# Side-chain substitutions in a minibinder against a DUF503 protein

The target is a DUF503 domain-containing protein from Candidatus Cloacimonadota.

Target sequence: MKIGNCVVEIYIPNTSTLKEKRSVIKGLKDRIHNKFNVSISEIDKNDNHKHSTIAFVTVSNSSRYTDKILAQVIKFMEKQKQFEIISYNTEIF

Starting minibinder: MSRRYSRERLLDLVEELKLLLEAAAQGGVPARILFVIADDNISDLEAFAEENRDRYREYGFASPEDWQAFESDVGDLRAFYRAVRRLRQ

Backbone model:
């Protein structure tokens, strides 16, 4: 059993409040849950409405499948217009 | 019709979280992040279940028994989370 883990830092240019940030993140989580079999959460929550650290994980018997899913989620996030990816780091265990 | 919380996706998330907690129980992985993700996603399921108890047919659950099984699965996930947290302390 393999666990794919990805930590993503995003910049959210068009929010003025933490409430607006939370709405952007909830929308992202909902869209990802509808399309991919991953669990996703904001981690290291803070008062910065322009920045968020997102983590997602998936569990599979296959390293190749795990790599594929992590890459697909990142590609999907890159297409979203509400935020920009600053950086991400992936690990498979 | 596009639905964010279809029965299929909800059950997929339940299964994913079960596997995630099983992995966290085994050790050898960065358990702290796994616990944060598990807690947040179980909380999302708990809130969804509470808010939609009278509307479960809209999400593809065929009967009260089908819905109650889902509610029971969510409760079992929360209990499992707490057990794994205790084990890793």
């Amino acid at each position: 059993m393999k666990i794919g883990n990805c930590v993503v830092e995003i910049y959210i240019p068009n929010t003025s409040t933490l409430k607006e940030k939370r709405s952007v993140i909830k929308g992202l989580k909902d869209r990802i849950h509808n399309k991919f079999n991953v669990s996703i959460s904001e981690i290291d929550k803070n008062d910065n409405h322009k920045h968020s650290t997102i983590a997602f994980v998936t569990v599979s018997n296959s390293s190749r499948y795990t790599d594929k899913i992590l890459a697909q989620v990142i590609k999907f996030m890159e297409k979203q217009k509400q935020f920009e990816i600053i950086s991400y780091n992936t690990e498979i265990f | 019709m596009s639905r964010r919380y279809s029965r299929e996706r909800l059950l997929d998330l339940v299964e994913e979280l079960k596997l995630l907690l099983e992995a966290a129980a085994q050790g050898g992985v960065p358990a702290r992040i796994l616990f944060v993700i598990a807690d947040d996603n179980i909380s999302d399921l708990e809130a969804f279940a509470e808010e939609n108890r009278d509307r479960y047919r809209e999400y593809g659950f065929a009967s009260p028994e089908d819905w109650q099984a889902f509610e029971s699965d969510v409760g079992d996930l929360r209990a499992f989370y707490r057990a794994v947290r205790r084990l890793r302390q």

All structures and binding effects described here come from computation, and none has been measured.

## 1. Glu16→Tyr

Glu16, in the binder's first helix, lies against the target's Thr58 and hydrogen-bonds to the backbone of Val59. Replacing it with tyrosine is predicted to be deleterious. The candidate cannot be placed reliably on the target, so its contacts are unknown. The aromatic ring may be too bulky for a position so near the target's backbone, and the starting design remains the current lead.

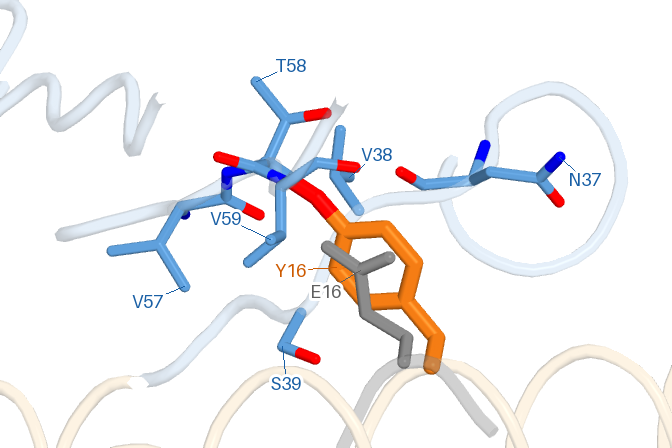
Glu16→Tyr beside target Asn37, Val38, Thr58 and Val59, with the old side chain in gray, the new one in orange and target residues in blue. Here and below, any dashes link polar atoms that lie close in one sampled model; only those that persist from model to model count as bonds in the text.

## 2. Asp40→Ser

In the binder's second helix, Asp40 forms a salt bridge with target Lys29 and a hydrogen bond with target Ser41. Serine here is predicted to be deleterious and is not kept. No dependable binding arrangement emerges, perhaps because a short, uncharged side chain cannot replace the carboxylate's pairing with the lysine.

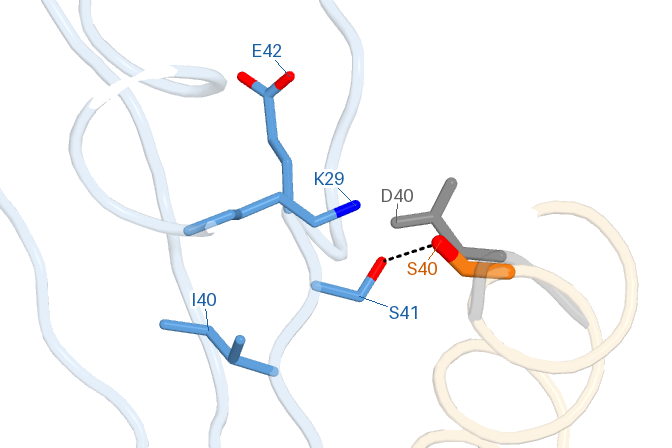
Asp40→Ser with target Lys29, Ile40, Ser41 and Glu42.

## 3. Ile33→Met

Ile33, also in the second helix, only grazes the target's Asn5, Val7 and Ala55. The predicted effect of methionine is neutral, leaving the current lead unchanged. The longer side chain settles against target Asn5, Ile43 and Ala55, while binder Ile37 loses contact with target Phe56. The gain and loss may roughly cancel.

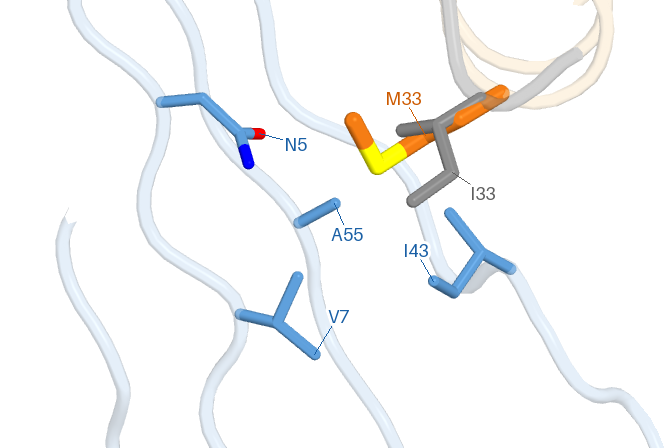
Ile33→Met with target Asn5, Val7, Ile43 and Ala55.

## 4. Leu13→His

Leu13 sits in the first helix, in marginal contact with target His33, Val38 and Ser39. Histidine is predicted to be strongly beneficial, and this candidate becomes the current lead. The imidazole ring hydrogen-bonds to Ser39, on one of the target's strands. A side chain that offers both a flat surface and polar nitrogens probably suits this partly polar patch better than a purely aliphatic one.

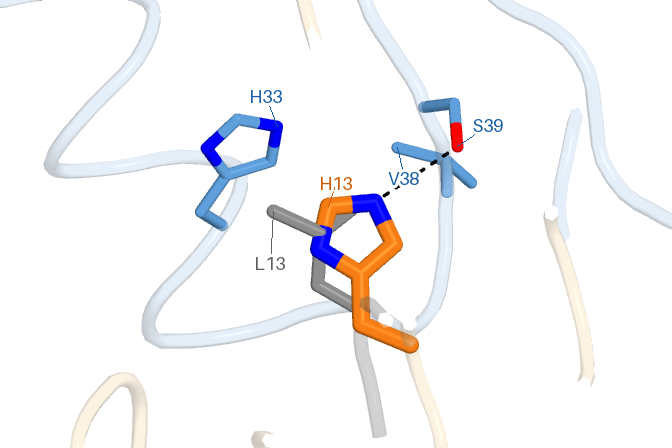
Leu13→His with target His33, Val38 and Ser39.

## 5. Asn41→Phe

From the second helix, Asn41 hydrogen-bonds to the target's His33 and Ile40 backbone while resting against Ser39. The substitution is predicted to be strongly deleterious and is dropped. Phenylalanine touches His33 and Ser39 but cannot form the asparagine's hydrogen bonds. Nearby, binder His13 trades its bond to Ser39 for one to the His33 backbone. The ring probably covers polar groups without satisfying them and disturbs its neighbors as well.

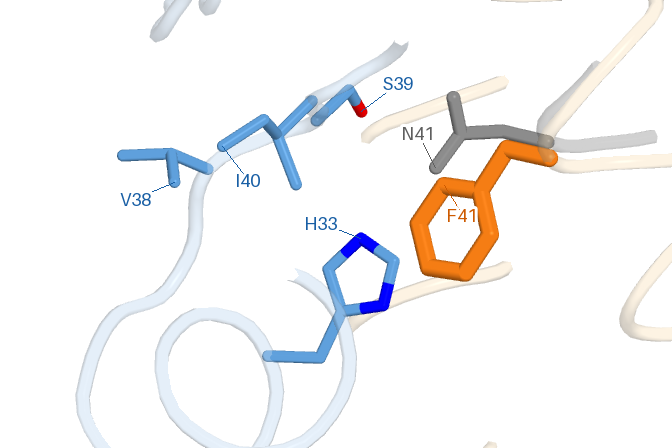
Asn41→Phe with target His33, Val38, Ser39 and Ile40.

## 6. Ile37→His

Ile37 extends from the second helix across the target's strands, meeting Ser39, Ser41, Ala55, Phe56 and Val57. Histidine here is predicted to be strongly deleterious, so isoleucine stays. The new ring hydrogen-bonds to both serines but loses Ala55 and Phe56, and binder Arg4 and Arg9 also give up hydrogen bonds to the target. The polar gains apparently do not repay the loss of a well-fitted hydrophobic side chain.

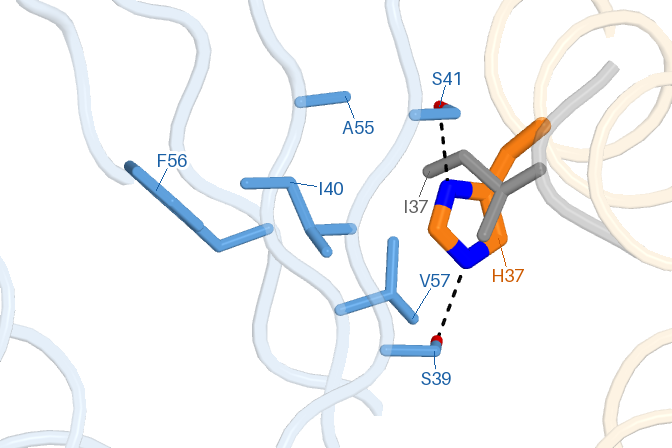
Ile37→His with target Ser39, Ser41, Ala55, Phe56 and Val57.

## 7. His13→Glu

In the current lead, binder His13 hydrogen-bonds to target Ser39. Exchanging it for glutamate is predicted to be deleterious, and histidine is retained. Glutamate loses that bond and only brushes target His33. Polarity alone therefore seems insufficient here; the ring's shape or its lack of negative charge may also matter.

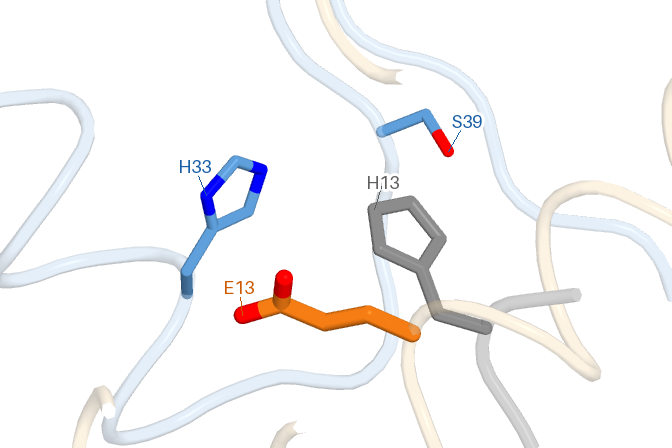
His13→Glu with target His33 and Ser39.

## 8. Arg9→Glu

Arg9, in the first helix, hydrogen-bonds to target Asn37 and to the backbone of His33, Asn34 and Phe36, where a target helix gives way to a loop. The charge reversal is predicted to be strongly deleterious and is discarded. Glutamate makes no lasting contact, and binder Arg4 loses its hold on His33 and Asn34. The end of a helix typically exposes carbonyl oxygens, which would welcome arginine's hydrogen-bond donors and repel a carboxylate.

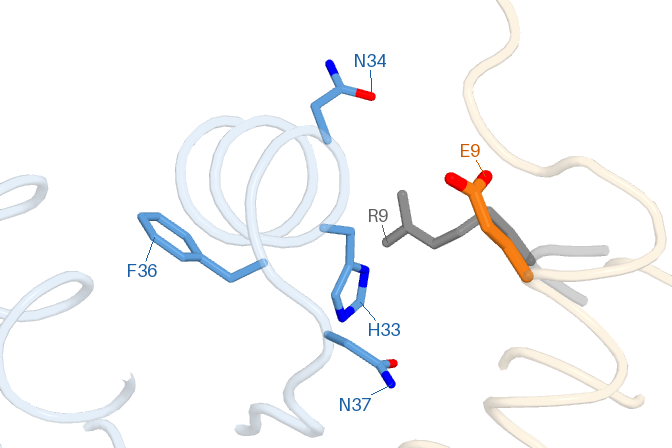
Arg9→Glu with target His33, Asn34, Phe36 and Asn37.

## 9. Tyr5→Ile

Tyr5 lies in the binder's N-terminal loop and has no persistent contact with the target. Isoleucine is predicted to be beneficial, and it joins His13 in the current lead.

The new side chain only skims target His33 and Asn34, but its surroundings rearrange. Binder Met1 now lies against His33 and bonds through its backbone to target Asp30, while binder Arg4 releases His33 and Asn34. Binder His13 also gains close contact with target Ser39. The benefit may come from a reseated loop more than from the isoleucine's own contacts.

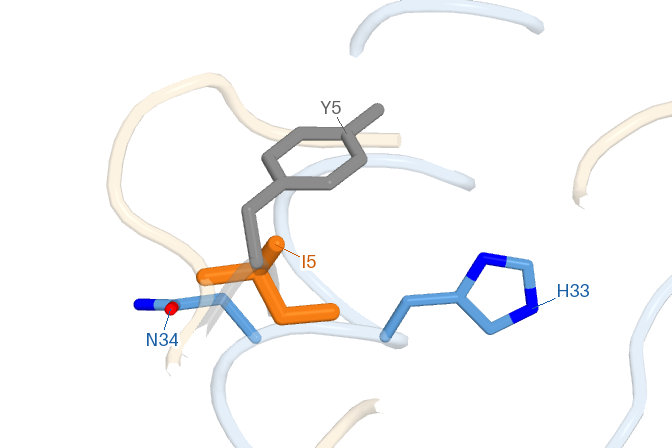
Tyr5→Ile near target His33 and Asn34, with the old binder laid onto the new pose.

## 10. Ile33→Leu

Binder Ile33 is now in light contact with target Asn5, Val7, Ile43 and Ala55. Leucine is predicted to be neutral and is not carried forward. It rests against Ile43, while a salt bridge between binder Arg32 and target Asp44 disappears. Together with the methionine result, this suggests a position that accepts several medium-sized hydrophobic side chains without much preference.

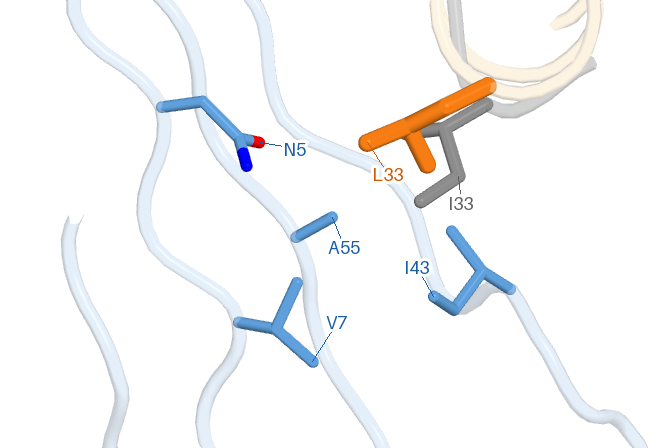
Ile33→Leu with target Asn5, Val7, Ile43 and Ala55.

## 11. Leu17→Asn

Leu17, one turn along the first helix from His13, scarcely reaches target Ser39. For asparagine, the prediction is strongly deleterious, and the current lead stands. Asn17 hydrogen-bonds to Ser39, while binder His13 loses its close contact with that serine and bonds to the target's His33 backbone. The displacement of His13 may contribute in this particular design, although the contacts do not clearly explain so large a penalty.

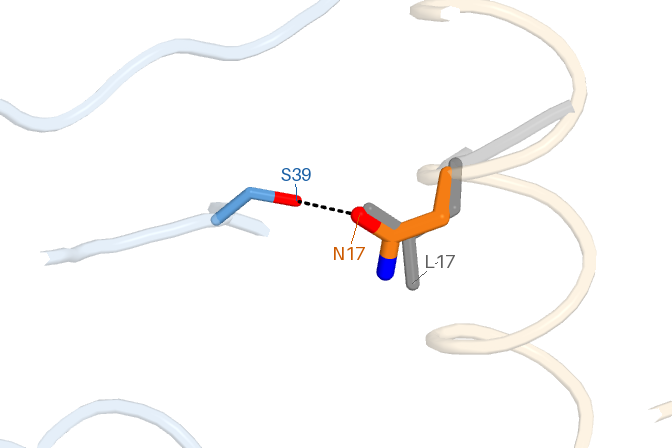
Leu17→Asn with target Ser39.

## 12. His13→Glu

Glutamate is tried again at position 13, now in the design carrying Ile5, where His13 lies against target His33 and Ser39. Here it is predicted to be strongly deleterious and is again set aside. Glu13 finds no stable partner, and binder Met1 loses its contacts with target Asp30 and His33. The penalty may be larger this time because the histidine also helps support the rearranged N-terminal loop.

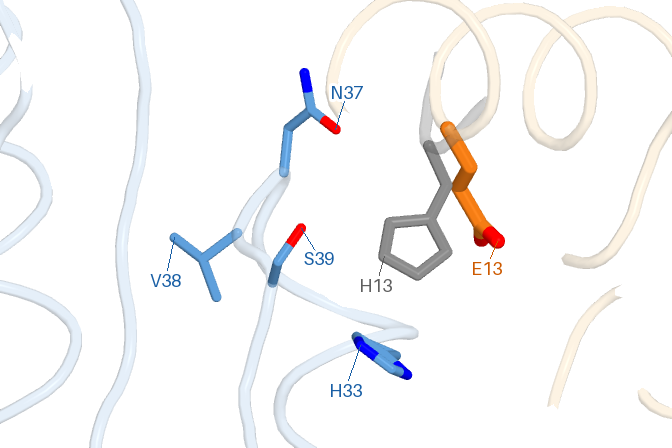
His13→Glu with target His33, Asn37, Val38 and Ser39.

## 13. Leu17→Gly

Glycine removes the binder's Leu17 side chain, along with its faint contact with target Ser39. This substitution is predicted to be strongly deleterious, so leucine remains. The modelled complex is too uncertain for its contacts to be read. Glycine favors helices poorly and leaves empty space, so the cost may lie in the binder's own structure more than in the lost target contact.

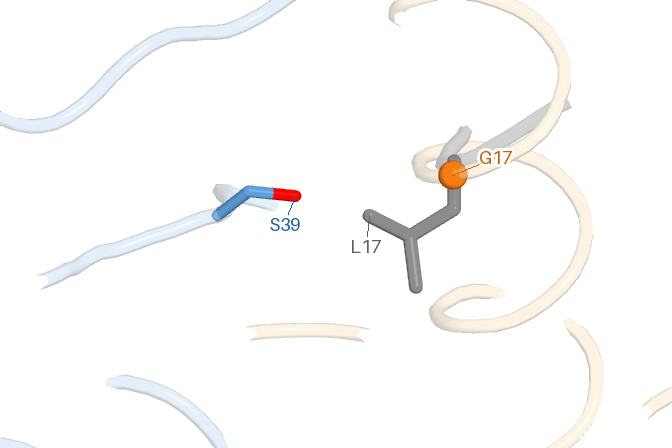
Leu17→Gly near target Ser39, with the variant laid onto the earlier design's pose.

## 14. Arg9→Met

In the current lead, binder Arg9 lies against target His33. Methionine, which is long but uncharged, is predicted to be deleterious and is not adopted. It makes only glancing contact with target His33 and Asn34, and binder Met1 lets go of Asp30 and His33. Binder His13 exchanges close packing against target Ser39 for a hydrogen bond. With both glutamate and methionine disfavored, arginine's positive, hydrogen-bonding tip seems to matter beyond its length.

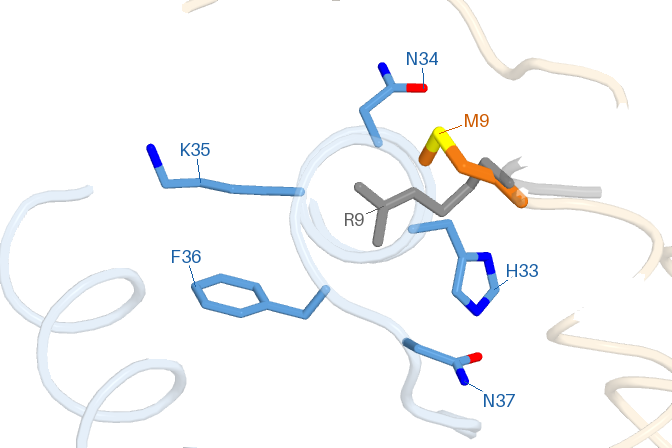
Arg9→Met with target His33, Asn34, Lys35, Phe36 and Asn37.

## 15. Glu16→Ala

Binder Glu16 now fits against target Asn37, Val38, Thr58 and Val59, hydrogen-bonding to Thr58 and to the backbone of both valines. Shortening it to alanine is predicted to be beneficial, and the current lead now carries Ile5, His13 and Ala16.

Alanine touches Asn37 and Val59 only lightly, and binder His13 loses its packing against target Ser39, so new contacts do not explain the gain. Burying a carboxylate may have cost more than its hydrogen bonds returned, and alanine also favors helix formation. A cramped site would fit both this result and the earlier one with tyrosine.

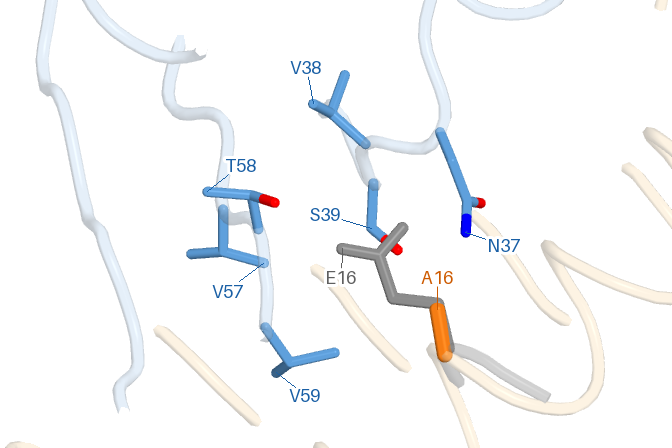
Glu16→Ala with target Asn37, Val38, Thr58 and Val59.

## 16. Leu17→Asn

Asparagine is revisited at position 17, now next to Ala16, with Leu17 still at the fringe of target Ser39. This time it is predicted to be neutral, and the current lead keeps leucine. Asn17 again hydrogen-bonds to Ser39. Binder Leu34 gains contact with target Ile3, while binder Asp12 and Leu19 lose target Asn37 and Met1, respectively.

The same hydrogen bond has thus accompanied both a large predicted penalty and no change. Ala16 may give the helix enough room or stability to tolerate asparagine.

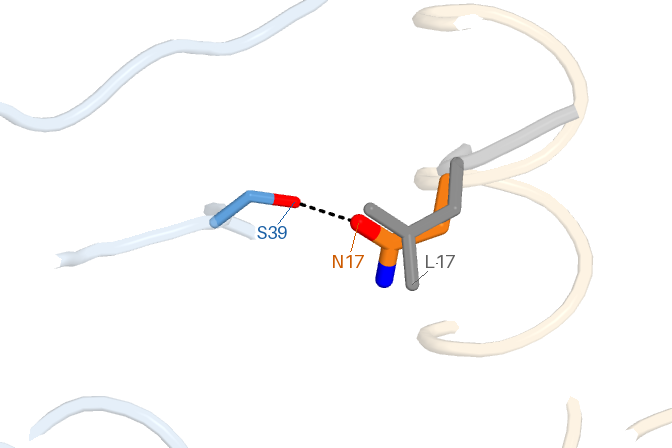
Leu17→Asn in the Ala16 design, with target Ser39.

## 17. Asp12→His

Asp12, in the first helix, hydrogen-bonds through its backbone to Asn37 in a target loop. Histidine is predicted to be neutral and is not taken up. It both touches and hydrogen-bonds to Asn37, and binder Arg9 gains contacts with target Lys35 and Asn37. These additions may be worth little because they probably remain exposed to competing water.

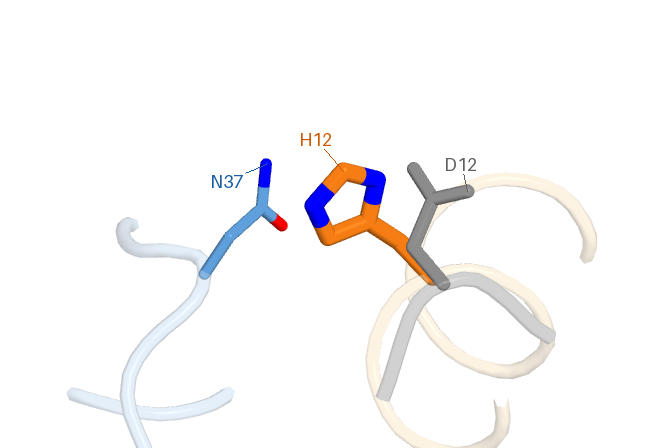
Asp12→His with target Asn37.

## 18. Asp44→Arg

The binder's Asp44, in the second helix, shares target Lys29 with binder Asp40 as a salt-bridge partner. Reversing its charge is predicted to be strongly deleterious, and aspartate is kept. Arginine forms a salt bridge with target Asp30 and lies against Lys29 and His33, but this brings its positive charge close to the lysine. Replacing attraction with repulsion probably outweighs the new pairing.

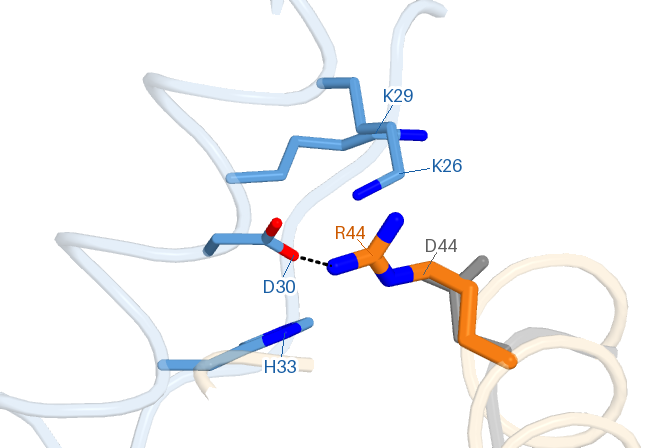
Asp44→Arg with target Lys26, Lys29, Asp30 and His33.

## 19. Asn41→Gly

Binder Asn41 still touches target Ser39 and hydrogen-bonds to His33 and the Ile40 backbone. Removing its side chain is predicted to be deleterious, and the current lead is unchanged. Glycine makes no sustained contact, and binder Arg9, Asp12 and Leu19 lose interactions with target Lys35, Asn37 and Met1, respectively. Since both glycine and phenylalanine are disfavored, the amide's hydrogen bonds are probably what this position needs, though glycine may also loosen the helix.

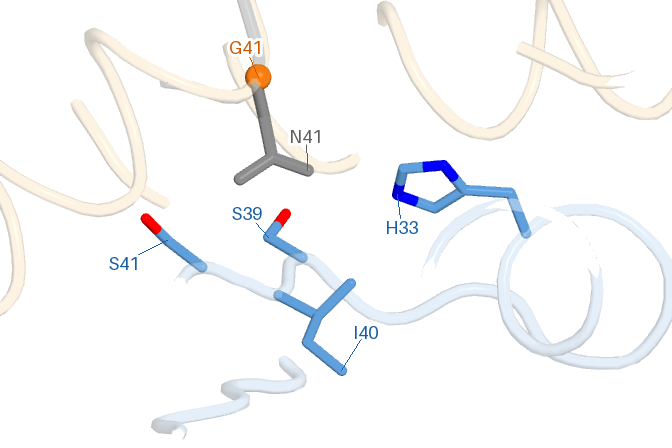
Asn41→Gly with target His33, Ser39, Ile40 and Ser41.

## The final design and the target's preferences

The best design overall combines Tyr5→Ile + Leu13→His + Glu16→Ala. It is predicted to bind far better than the starting minibinder, and its interface is modelled with confidence.

Final sequence: MSRRISRERLLDHVEALKLLLEAAAQGGVPARILFVIADDNISDLEAFAEENRDRYREYGFASPEDWQAFESDVGDLRAFYRAVRRLRQ

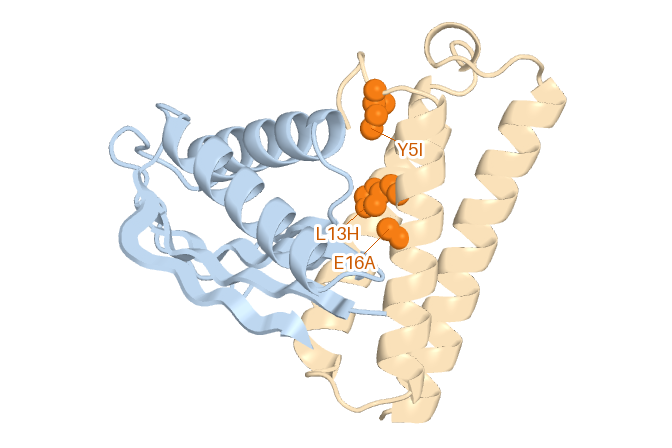
The final complex, with the target in pale blue, the binder in pale orange and the side chains that differ from the start as orange spheres.

On the target's strands, the predictions favor hydrophobic coverage. Binder Ile37 spans target Ser39, Ser41, Ala55 and Val57, while position 33 accepts isoleucine, leucine or methionine. Binder Leu19, Leu20, Ala23, Val29, Pro30 and Val36 extend the coverage over target Met1, Ile3, Ile43, Val57, Val59 and Phe93, although none of these binder positions was varied.

Between the target's helix and its neighboring strand, the predictions favor specific polar partners. Binder His13 and Asn41 both engage target His33 and Ser39, and Asn41 also bonds to the Ile40 backbone. Binder Arg9 supplies hydrogen-bond donors to the backbone at the end of the target helix, while the acidic Asp40 and Asp44 pair with target Lys29. A small side chain is preferred at binder position 16 and isoleucine over tyrosine at position 5. Leucine is the safest choice tested at 17, and position 12 takes aspartate or histidine.

The predictions disfavor glutamate at binder positions 9 and 13, loss of the acid at 40 and positive charge at 44. They also argue against aromatic bulk at 16 or 41, histidine at 37 and glycine at 17 or 41. An added hydrogen bond or salt bridge is not enough by itself to improve predicted binding, so each should be weighed against the packing and charge pairing it displaces.